Substitutions in an antibody Fv directed at a Bacillus subtilis EIIB protein

The target is the oligo-beta-mannoside-specific EIIB component of the Bacillus subtilis PTS system: MKKILLACSSGMSTSLLVTKMKEYAQSIGEEAEIWAVGQDKAKEDMRKADAVLIGPQMSFLKSELQKEADQYNIQVEVIDMMAYGMADGKKAYEQALSLMVNQ

The starting antibody Fv is: VH: EVQLVESGGGLVQPGGSLRLSCAASGFTFSDNFYNWVRQAPGKGLEWVGEIQNKDHRYTTHYAESVKGRFTISRDDSKNSLYLQMNSLKTEDTAVYYCARTNYYYDGGSYQDFGIDPWGQGTTVTVSS VL: DIVMTQTPLSLSVTPGQPASISCKSSQSVLFGNIADFLNWVLQKPGQSPQRLIYEGSKRDSGVPDRFSGSGSGTDFTLKISRVEAEDVGVYYCMQLFDAPTFGQGTKLEIK

Computed backbone of the complex, before any changes:
């Protein structure tokens, strides 16, 4: 079971991207837990994740979140801007997977 | 009929607490996200926060003006949404509305992307 | 936050005449070339808000066809082709691309 956390602001853009990522994972026969939280819960929830993606609106927090994530040996990265802007669930999912392989 | 009904408003002193309820009927409550939106007297609409569905782990988000003081919760078995308001300030005086974000994540089916319906509102007055 | 700017802030219209309200967002609310996350709501005097338009241009069920929404991305317009007495109230645009925000409102009155 792959576990992917998105640290993003509220809004339909984030919720839809999560849905698109889940749909892609299902389409290739993979089981994944994918969820989003805001800034104030990201540090708490990241211990439950295998990788963390940051929404563009919160990109300024990358260093702070990576510092926390290092305790759990988890990589943190800002969502690819094209994947976010195009609602590309496949590209976002694959980005998250790439963070797990580099572990 | 599709309906949201708020209750629990009233008069409270600064620093006090109040809990609002929102009862839903006429649709599948559990599938959707829910919002609290407020309107100060003579002013426009201001988003307060949201709570997401079970598939999104009931995640909550809040406007900066209420973080740490307000808590949104829901009980899917009772078709109910709640707003716990603590450390109330005079600037929290408003009519409070609950409103549904249309969101169906059931095998990838989607309906319209918007906020509908709105409740009738409940009035909170914070004054000495 | 995404800032929503409405113009004008008030309108006084003779019955039967058209009305037009502009809404501009500080950043695009078009998501993935799928949909504009933009609603128009009307708050009639003494009532709660009611949605008229979703996704920038789609009318809700029961909304008269004299209401039309247009635009995409950052620029949106609500038009009323022939204003009627029951159209009086405050019109808000709102986005739900990110944390929801509202325009200041446009008060429509009958002259």
């Amino acid at each position: 079971m792959k576990k992917i956390l998105l640290a993003c602001s509220s809004g339909m853009s984030t919720s839809l991207l999560v849905t698109k990522m889940k749909e892609y994972a299902q389409s290739i026969g993979e089981e994944a837990e994918i969820w989003a939280v805001g800034q104030d819960k990201a540090k708490e929830d990241m211990r439950k994740a295998d990788a963390v993606l940051i929404g563009p609106q919160m990109s300024f927090l990358k260093s702070e979140l990576q510092k926390e994530a290092d305790q759990y040996n988890i990589q943190v990265e800002v969502i690819d801007m094209m994947a976010y802007g195009m609602a590309d669930g496949k590209k976002a999912y694959e980005q998250a997977l790439s963070l797990m392989v580099n572990q | 009929e599709v309906q949201l009904v708020e209750s629990g408003g009233g008069l409270v002193q600064p620093g006090g607490s109040l809990r609002l309820s929102c009862a839903a009927s006429g649709f599948t409550f559990s599938d959707n996200f829910y919002n609290w939106v407020r309107q100060a007297p003579g002013k426009g609409l201001e988003w307060v926060g949201e709570i997401q569905n079970k598939d999104h782990r009931y995640t909550t988000h809040y406007a900066e003006s209420v973080k740490g003081r307000f808590t949104i919760s829901r009980d899917d078995s009772k078709n109910s949404l709640y707003l716990q308001m603590n450390s109330l300030k005079t600037e929290d005086t408003a009519v409070y509305y609950c409103a549904r974000t249309n969101y169906y994540y059931d095998g990838g089916s989607y309906q319209d992307f918007g906020i509908d319906p709105w409740g009738q509102g409940t009035t909170v007055t914070v004054s000495s | 936050d995404i800032v929503m700017t409405q113009t004008p802030l008030s309108l006084s219209v003779t019955p039967g005449q058209p009305a037009s309200i502009s809404c501009k967002s500080s950043q695009s609310v078009l998501f993935g070339n799928i949909a504009d996350f933009l609603n128009w709501v009307l708050q009639k005097p003494g009532q709660s808000p009611q949605r008229l338009i979703y996704e920038g241009s789609k009318r809700d069920s029961g909304v008269p066809d004299r209401f039309s929404g247009s635009g995409s991305g950052t620029d949106f317009t609500l038009k009323i082709s022939r204003v009627e007495a029951e159209d009086v109230g405050v019109y808000y645009c709102m986005q739900l691309f990110d944390a929801p925000t509202f325009g200041q409102g446009t008060k429509l009155e009958i002259k």

Numbering is sequential along each chain. Antibody residues are marked heavy or light, and unmarked residues are the target's. All structures and effects here come from computation, not from an assay.

The site centers on a target helix carrying M12, S13, S15, L16 and T19. Aromatic side chains from CDR-H3 and CDR-L1 surround M12 and L16, while the CDR-L3 backbone hydrogen-bonds to M12 and S13. CDR-H2 reaches the strand bearing E33 and W35. Each mutant is built on and compared with the reference, the best design so far, initially the starting Fv.

1. Following heavy R57K + heavy Y103F + light D60S, the complex shows essentially unchanged predicted binding. Heavy K57 preserves the salt bridge to E33 and the packing against W35. Heavy F103, lacking a hydroxyl, gives up hydrogen bonds to T19 and the S15 backbone but adds packing against L16 and T19, perhaps an even trade. Light position 60 makes no lasting contact. The substitutions are not kept.

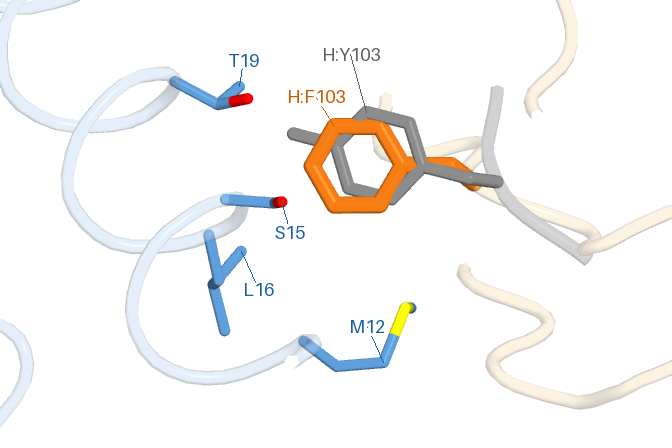
Heavy Y103F, with the old side chain gray, the new one orange, and target M12, S15, L16 and T19 blue. In every panel, a dashed line is a polar contact in that particular model; the text follows the consensus of the predictions, so the two can differ.

2. Heavy Y110G + light G32Y + light I34V, against the reference, is predicted to be far weaker. In the reference, heavy Y110 rests on L16, light G32 forms a backbone hydrogen bond with G85, and light I34 grazes K20 and A87. Tyrosine may not fit where glycine approaches so closely, but the mutant cannot be placed reliably, so the cause is unresolved.

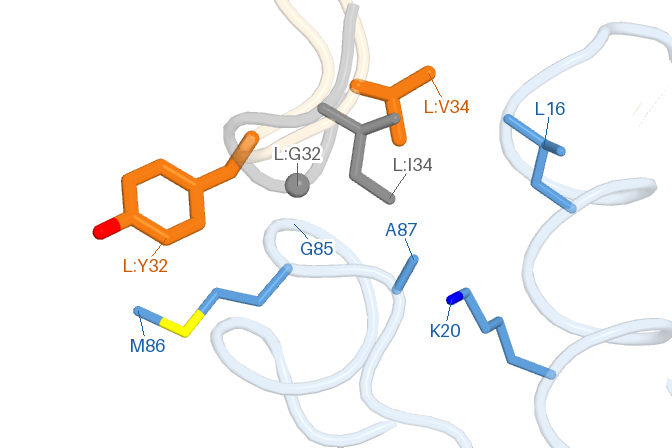
Light G32Y + light I34V with target L16, K20, G85, M86 and A87.

3. Modeled next is heavy F33N + heavy H56F + heavy Y103L, which appears to impair binding slightly. Heavy F56 gains packing against S15 and V18, but heavy N33 largely withdraws from S15, and heavy L103 cannot make the tyrosine's hydrogen bonds. Losing two aromatic rings beside the helix may outweigh the new packing. The reference stands.

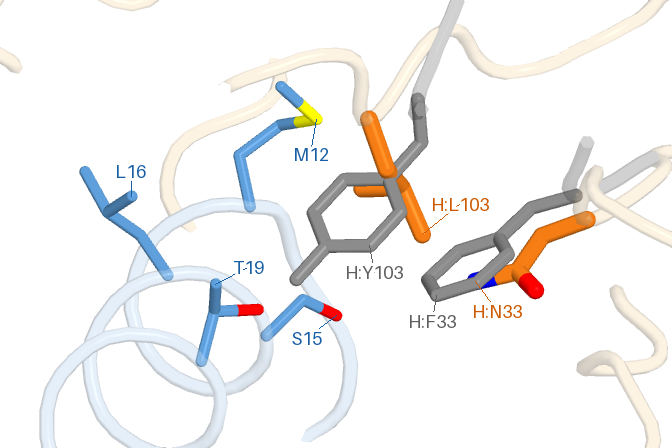
Heavy Y103L + heavy F33N with target M12, S15, L16 and T19.

4. Heavy R57N + light L30R + light A99G is evaluated for binding, and the prediction is probably unfavorable. Short, neutral heavy N57 loses the E33 salt bridge and most contact with W35, a possible cost. Light G99 gains a backbone hydrogen bond with S10, and light position 30 stays out of contact. Nothing is carried forward.

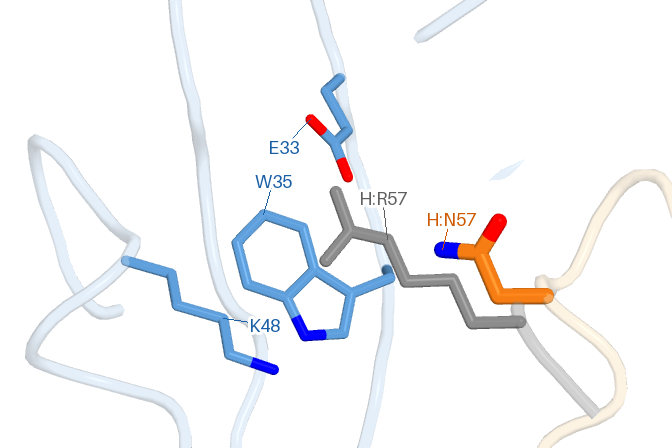
Heavy R57N with target E33, W35 and K48.

5. Predicted affinity for heavy R57Q + heavy F113L + light D98L stays about the same. Heavy Q57 loses the E33 salt bridge, and heavy L113 only brushes M12 and L16, where the ring packed. Light L98 trades a hydrogen bond to S9 for packing against Q57. A new salt bridge from heavy K67 to D40 may compensate, although it also appears in mutants 3 and 4. The reference is retained.

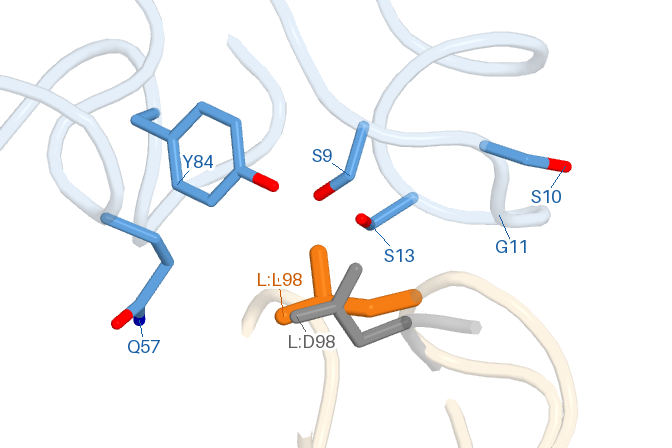
Light D98L with target S9, S10, Q57 and Y84.

6. Following heavy H56T + light I34E + light D98T, the complex shows greatly impaired predicted binding. In the reference, heavy H56 skims the helix, light I34 lies near K20 and A87, and light D98 hydrogen-bonds to S9. A charge at light position 34 might be poorly accommodated beside the nonpolar patch, but no dependable structure of the mutant complex exists to test this.

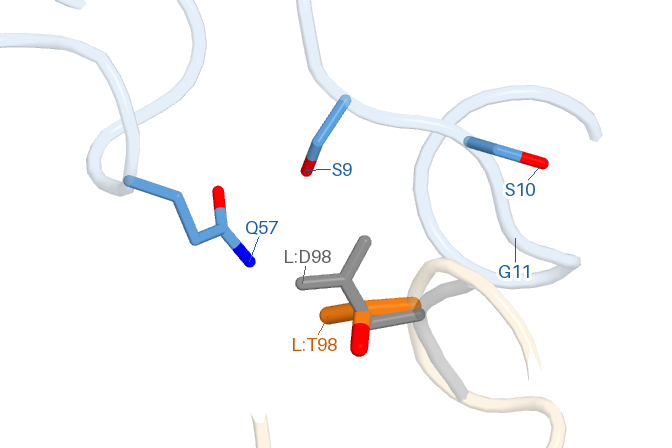
Light D98T with target S9, S10, G11 and Q57.

7. Heavy E50T + heavy Y110T + light A99L, against the reference, is predicted to be roughly equivalent and is not kept. The threonines lose, respectively, a hydrogen bond to S10 and packing against L16. S10 instead packs against light L99 and hydrogen-bonds to heavy H61. The heavy Y110 ring seems dispensable here, so its loss alone may not explain mutant 2.

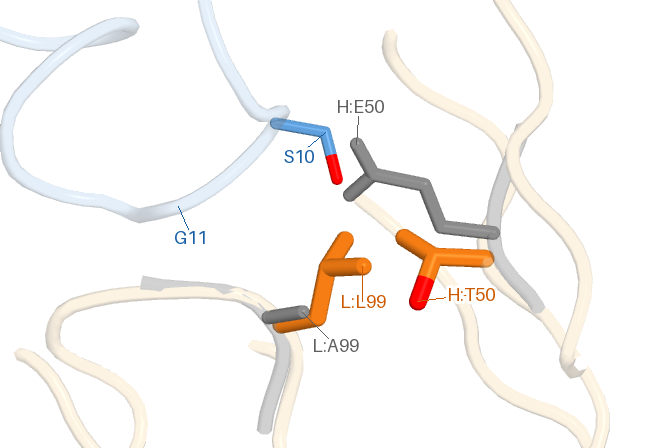
Light A99L + heavy E50T with target S10 and G11.

8. The model of heavy Y105L + heavy G108R + light N33M suggests that binding is largely unaffected. Heavy L105 loses the packing against T19, and heavy R108 loses a faint contact with E23. Light M33 settles against M86, which the asparagine only grazed. These peripheral changes may cancel, and the reference stands.

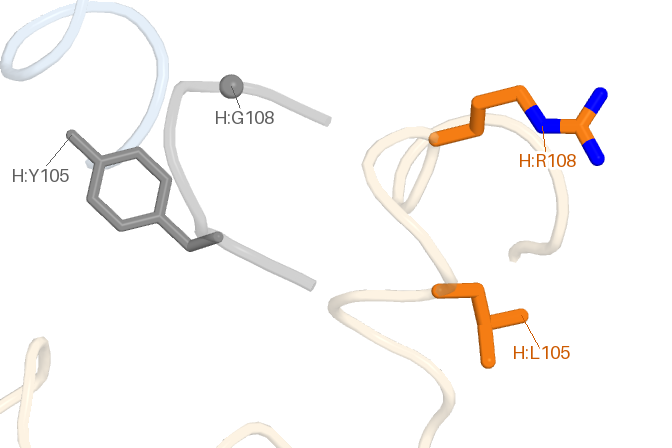
Heavy Y105L + heavy G108R, with the old binder laid onto the new pose and no target residue near enough to draw.

9. Heavy Y34M + heavy H56F + light D60S is evaluated for binding, and the prediction is slightly favorable. Heavy F56 packs against S15 and V18, which the histidine scarcely reached, while the other two positions make no lasting contact. Elsewhere, heavy Y105 and light I34 gain packing against L16. A nonpolar ring beside V18 is a plausible cause, though not an isolated one. This mutant becomes the reference.

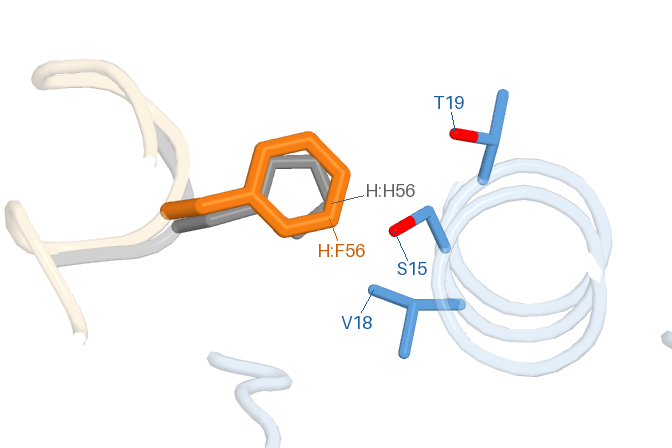
Heavy H56F with target S15, V18 and T19.

10. Predicted affinity for heavy F56Y + heavy R57V + light P100T goes down. Heavy Y56 keeps V18 but exchanges packing against S15 for a hydrogen bond to T19. Heavy V57 still touches E33 but loses the salt bridge and W35, while light position 100 remains out of contact. The L16 packing gained in mutant 9 also disappears. These losses may add up, and the mutant is set aside.

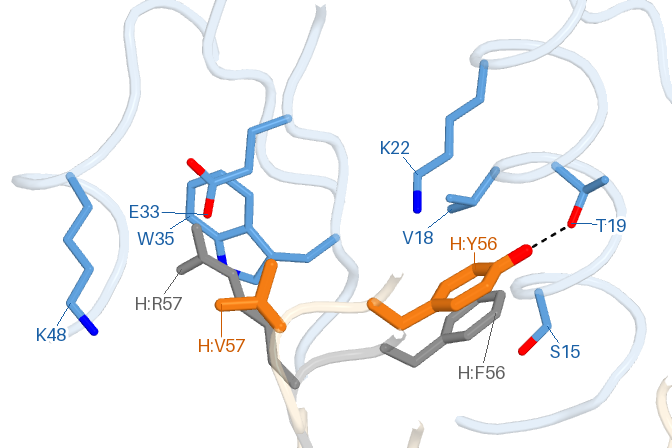
Heavy F56Y + heavy R57V with target S15, V18, T19, E33 and W35.

11. Following heavy F56H + heavy R57N + light P100A, the complex shows little change in predicted binding. Heavy H56 loosens from S15 and V18, heavy N57 loses E33 and most contact with W35, and light position 100 again has no stable contact. Heavy Y103 gains packing and a hydrogen bond at L16, but the contacts do not fully explain why the losses are tolerated. The reference remains mutant 9.

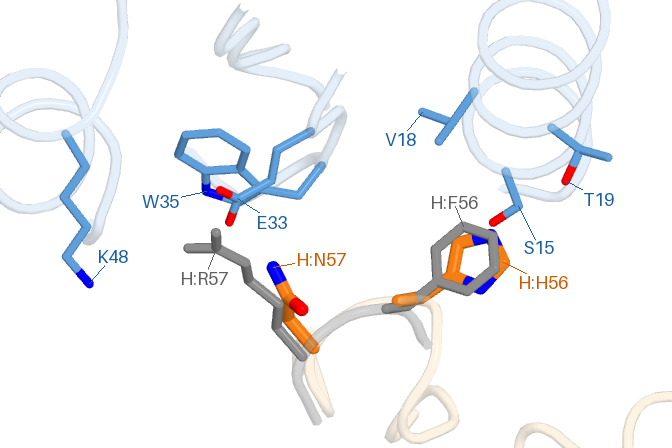
Heavy F56H + heavy R57N with target S15, V18, T19, E33 and W35.

12. Heavy F33H + heavy Y103F + heavy D106S, against the reference, is predicted to be stronger. Heavy H33 hydrogen-bonds to S15, where phenylalanine only packed. Heavy F103 sheds its hydrogen bonds, stays against M12 and S15, and adds L16. Heavy position 106 makes no lasting contact. Since heavy Y103F also occurs in neutral mutant 1, the gain may come from giving S15 a new polar partner, or from the combination. All three substitutions are carried forward.

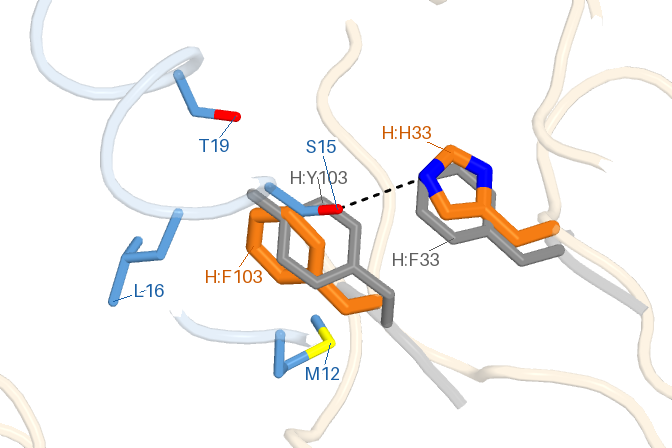
Heavy Y103F + heavy F33H with target M12, S15, L16 and T19.

13. Modeled here is heavy F56L + light D98Y + light A99N, which appears to leave binding about the same. Heavy L56 keeps the packing against S15 and V18, suggesting that a ring is unnecessary. Light Y98 replaces glancing contacts with packing against S9, Q57 and Y84, and light N99 adds packing and a further hydrogen bond at S10. The extra contacts bring no evident advantage, and the substitutions are not kept.

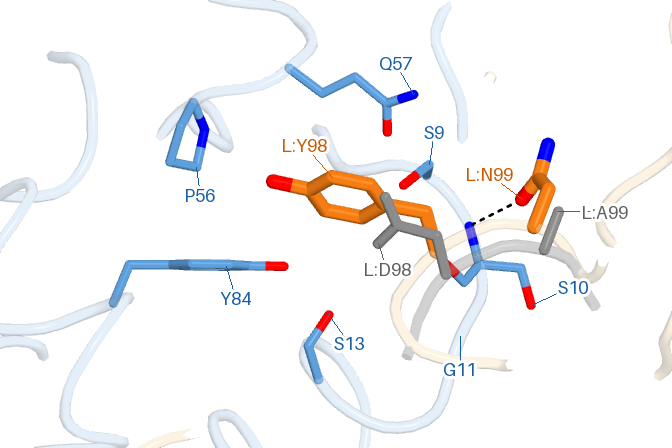
Light D98Y + light A99N with target S9, S10, Q57 and Y84.

14. Heavy R57K + heavy Q111D + light V29L is evaluated for binding, and the prediction is favorable. Heavy K57 retains the E33 salt bridge and W35 packing without the arginine's close approach to positively charged K48. Relief of that repulsion may explain the gain, and would fit neutral mutant 1, whose reference shows no such approach. The other two positions make no lasting contact but could act indirectly. All three substitutions are kept.

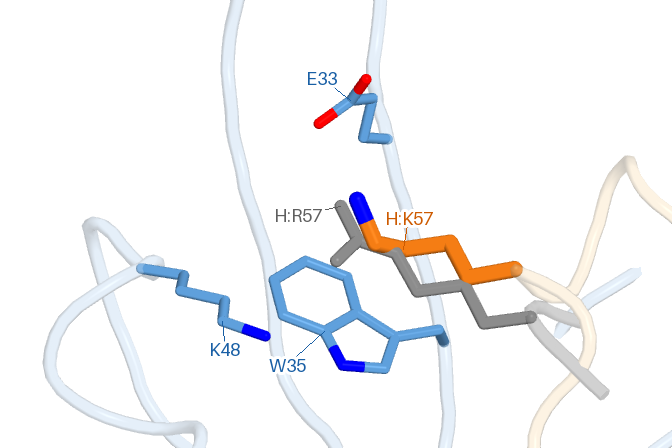
Heavy R57K with target E33, W35 and K48.

Mutant 14 is the best design overall, predicted to bind far better than the starting Fv, with moderate confidence in its interface. It combines the substitutions of mutants 9, 12 and 14: VH: EVQLVESGGGLVQPGGSLRLSCAASGFTFSDNHMNWVRQAPGKGLEWVGEIQNKDFKYTTHYAESVKGRFTISRDDSKNSLYLQMNSLKTEDTAVYYCARTNFYYSGGSYDDFGIDPWGQGTTVTVSS VL: DIVMTQTPLSLSVTPGQPASISCKSSQSLLFGNIADFLNWVLQKPGQSPQRLIYEGSKRSSGVPDRFSGSGSGTDFTLKISRVEAEDVGVYYCMQLFDAPTFGQGTKLEIK

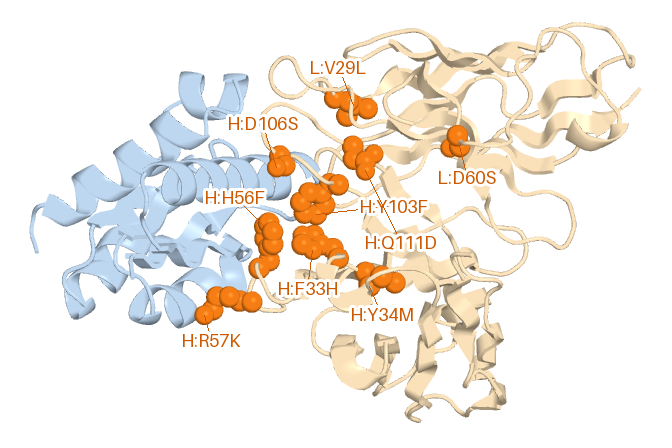
The final complex, with the target pale blue, the binder pale orange and side chains that differ from the start as orange spheres.

The predictions favor a nonpolar, largely aromatic cover over M12 and L16, supplied by heavy F103, heavy Y105, heavy F113, light F31, light I34 and light F37. Backbone hydrogen bonds flank it, from light G32 to G85 and from CDR-L3 to S10, M12 and S13. Around this core they favor a hydrogen-bonding ring at heavy 33 for S15, a hydrophobic side chain at heavy 56 for V18, and lysine at heavy 57, which pairs with E33 without crowding K48. Each preference is inferred from grouped substitutions, and the salt bridge is sometimes dispensable. Light 98 and light 99 accept larger side chains without clear benefit.

The combinations most to avoid are those of mutants 2 and 6. Both replace light I34, and they respectively add bulk at light 32 and a charge at light 34, though no single substitution can be blamed. Removing the rings at heavy 33 and heavy 103 together, or pairing heavy Y56 with heavy V57, also accompanies weaker predicted binding.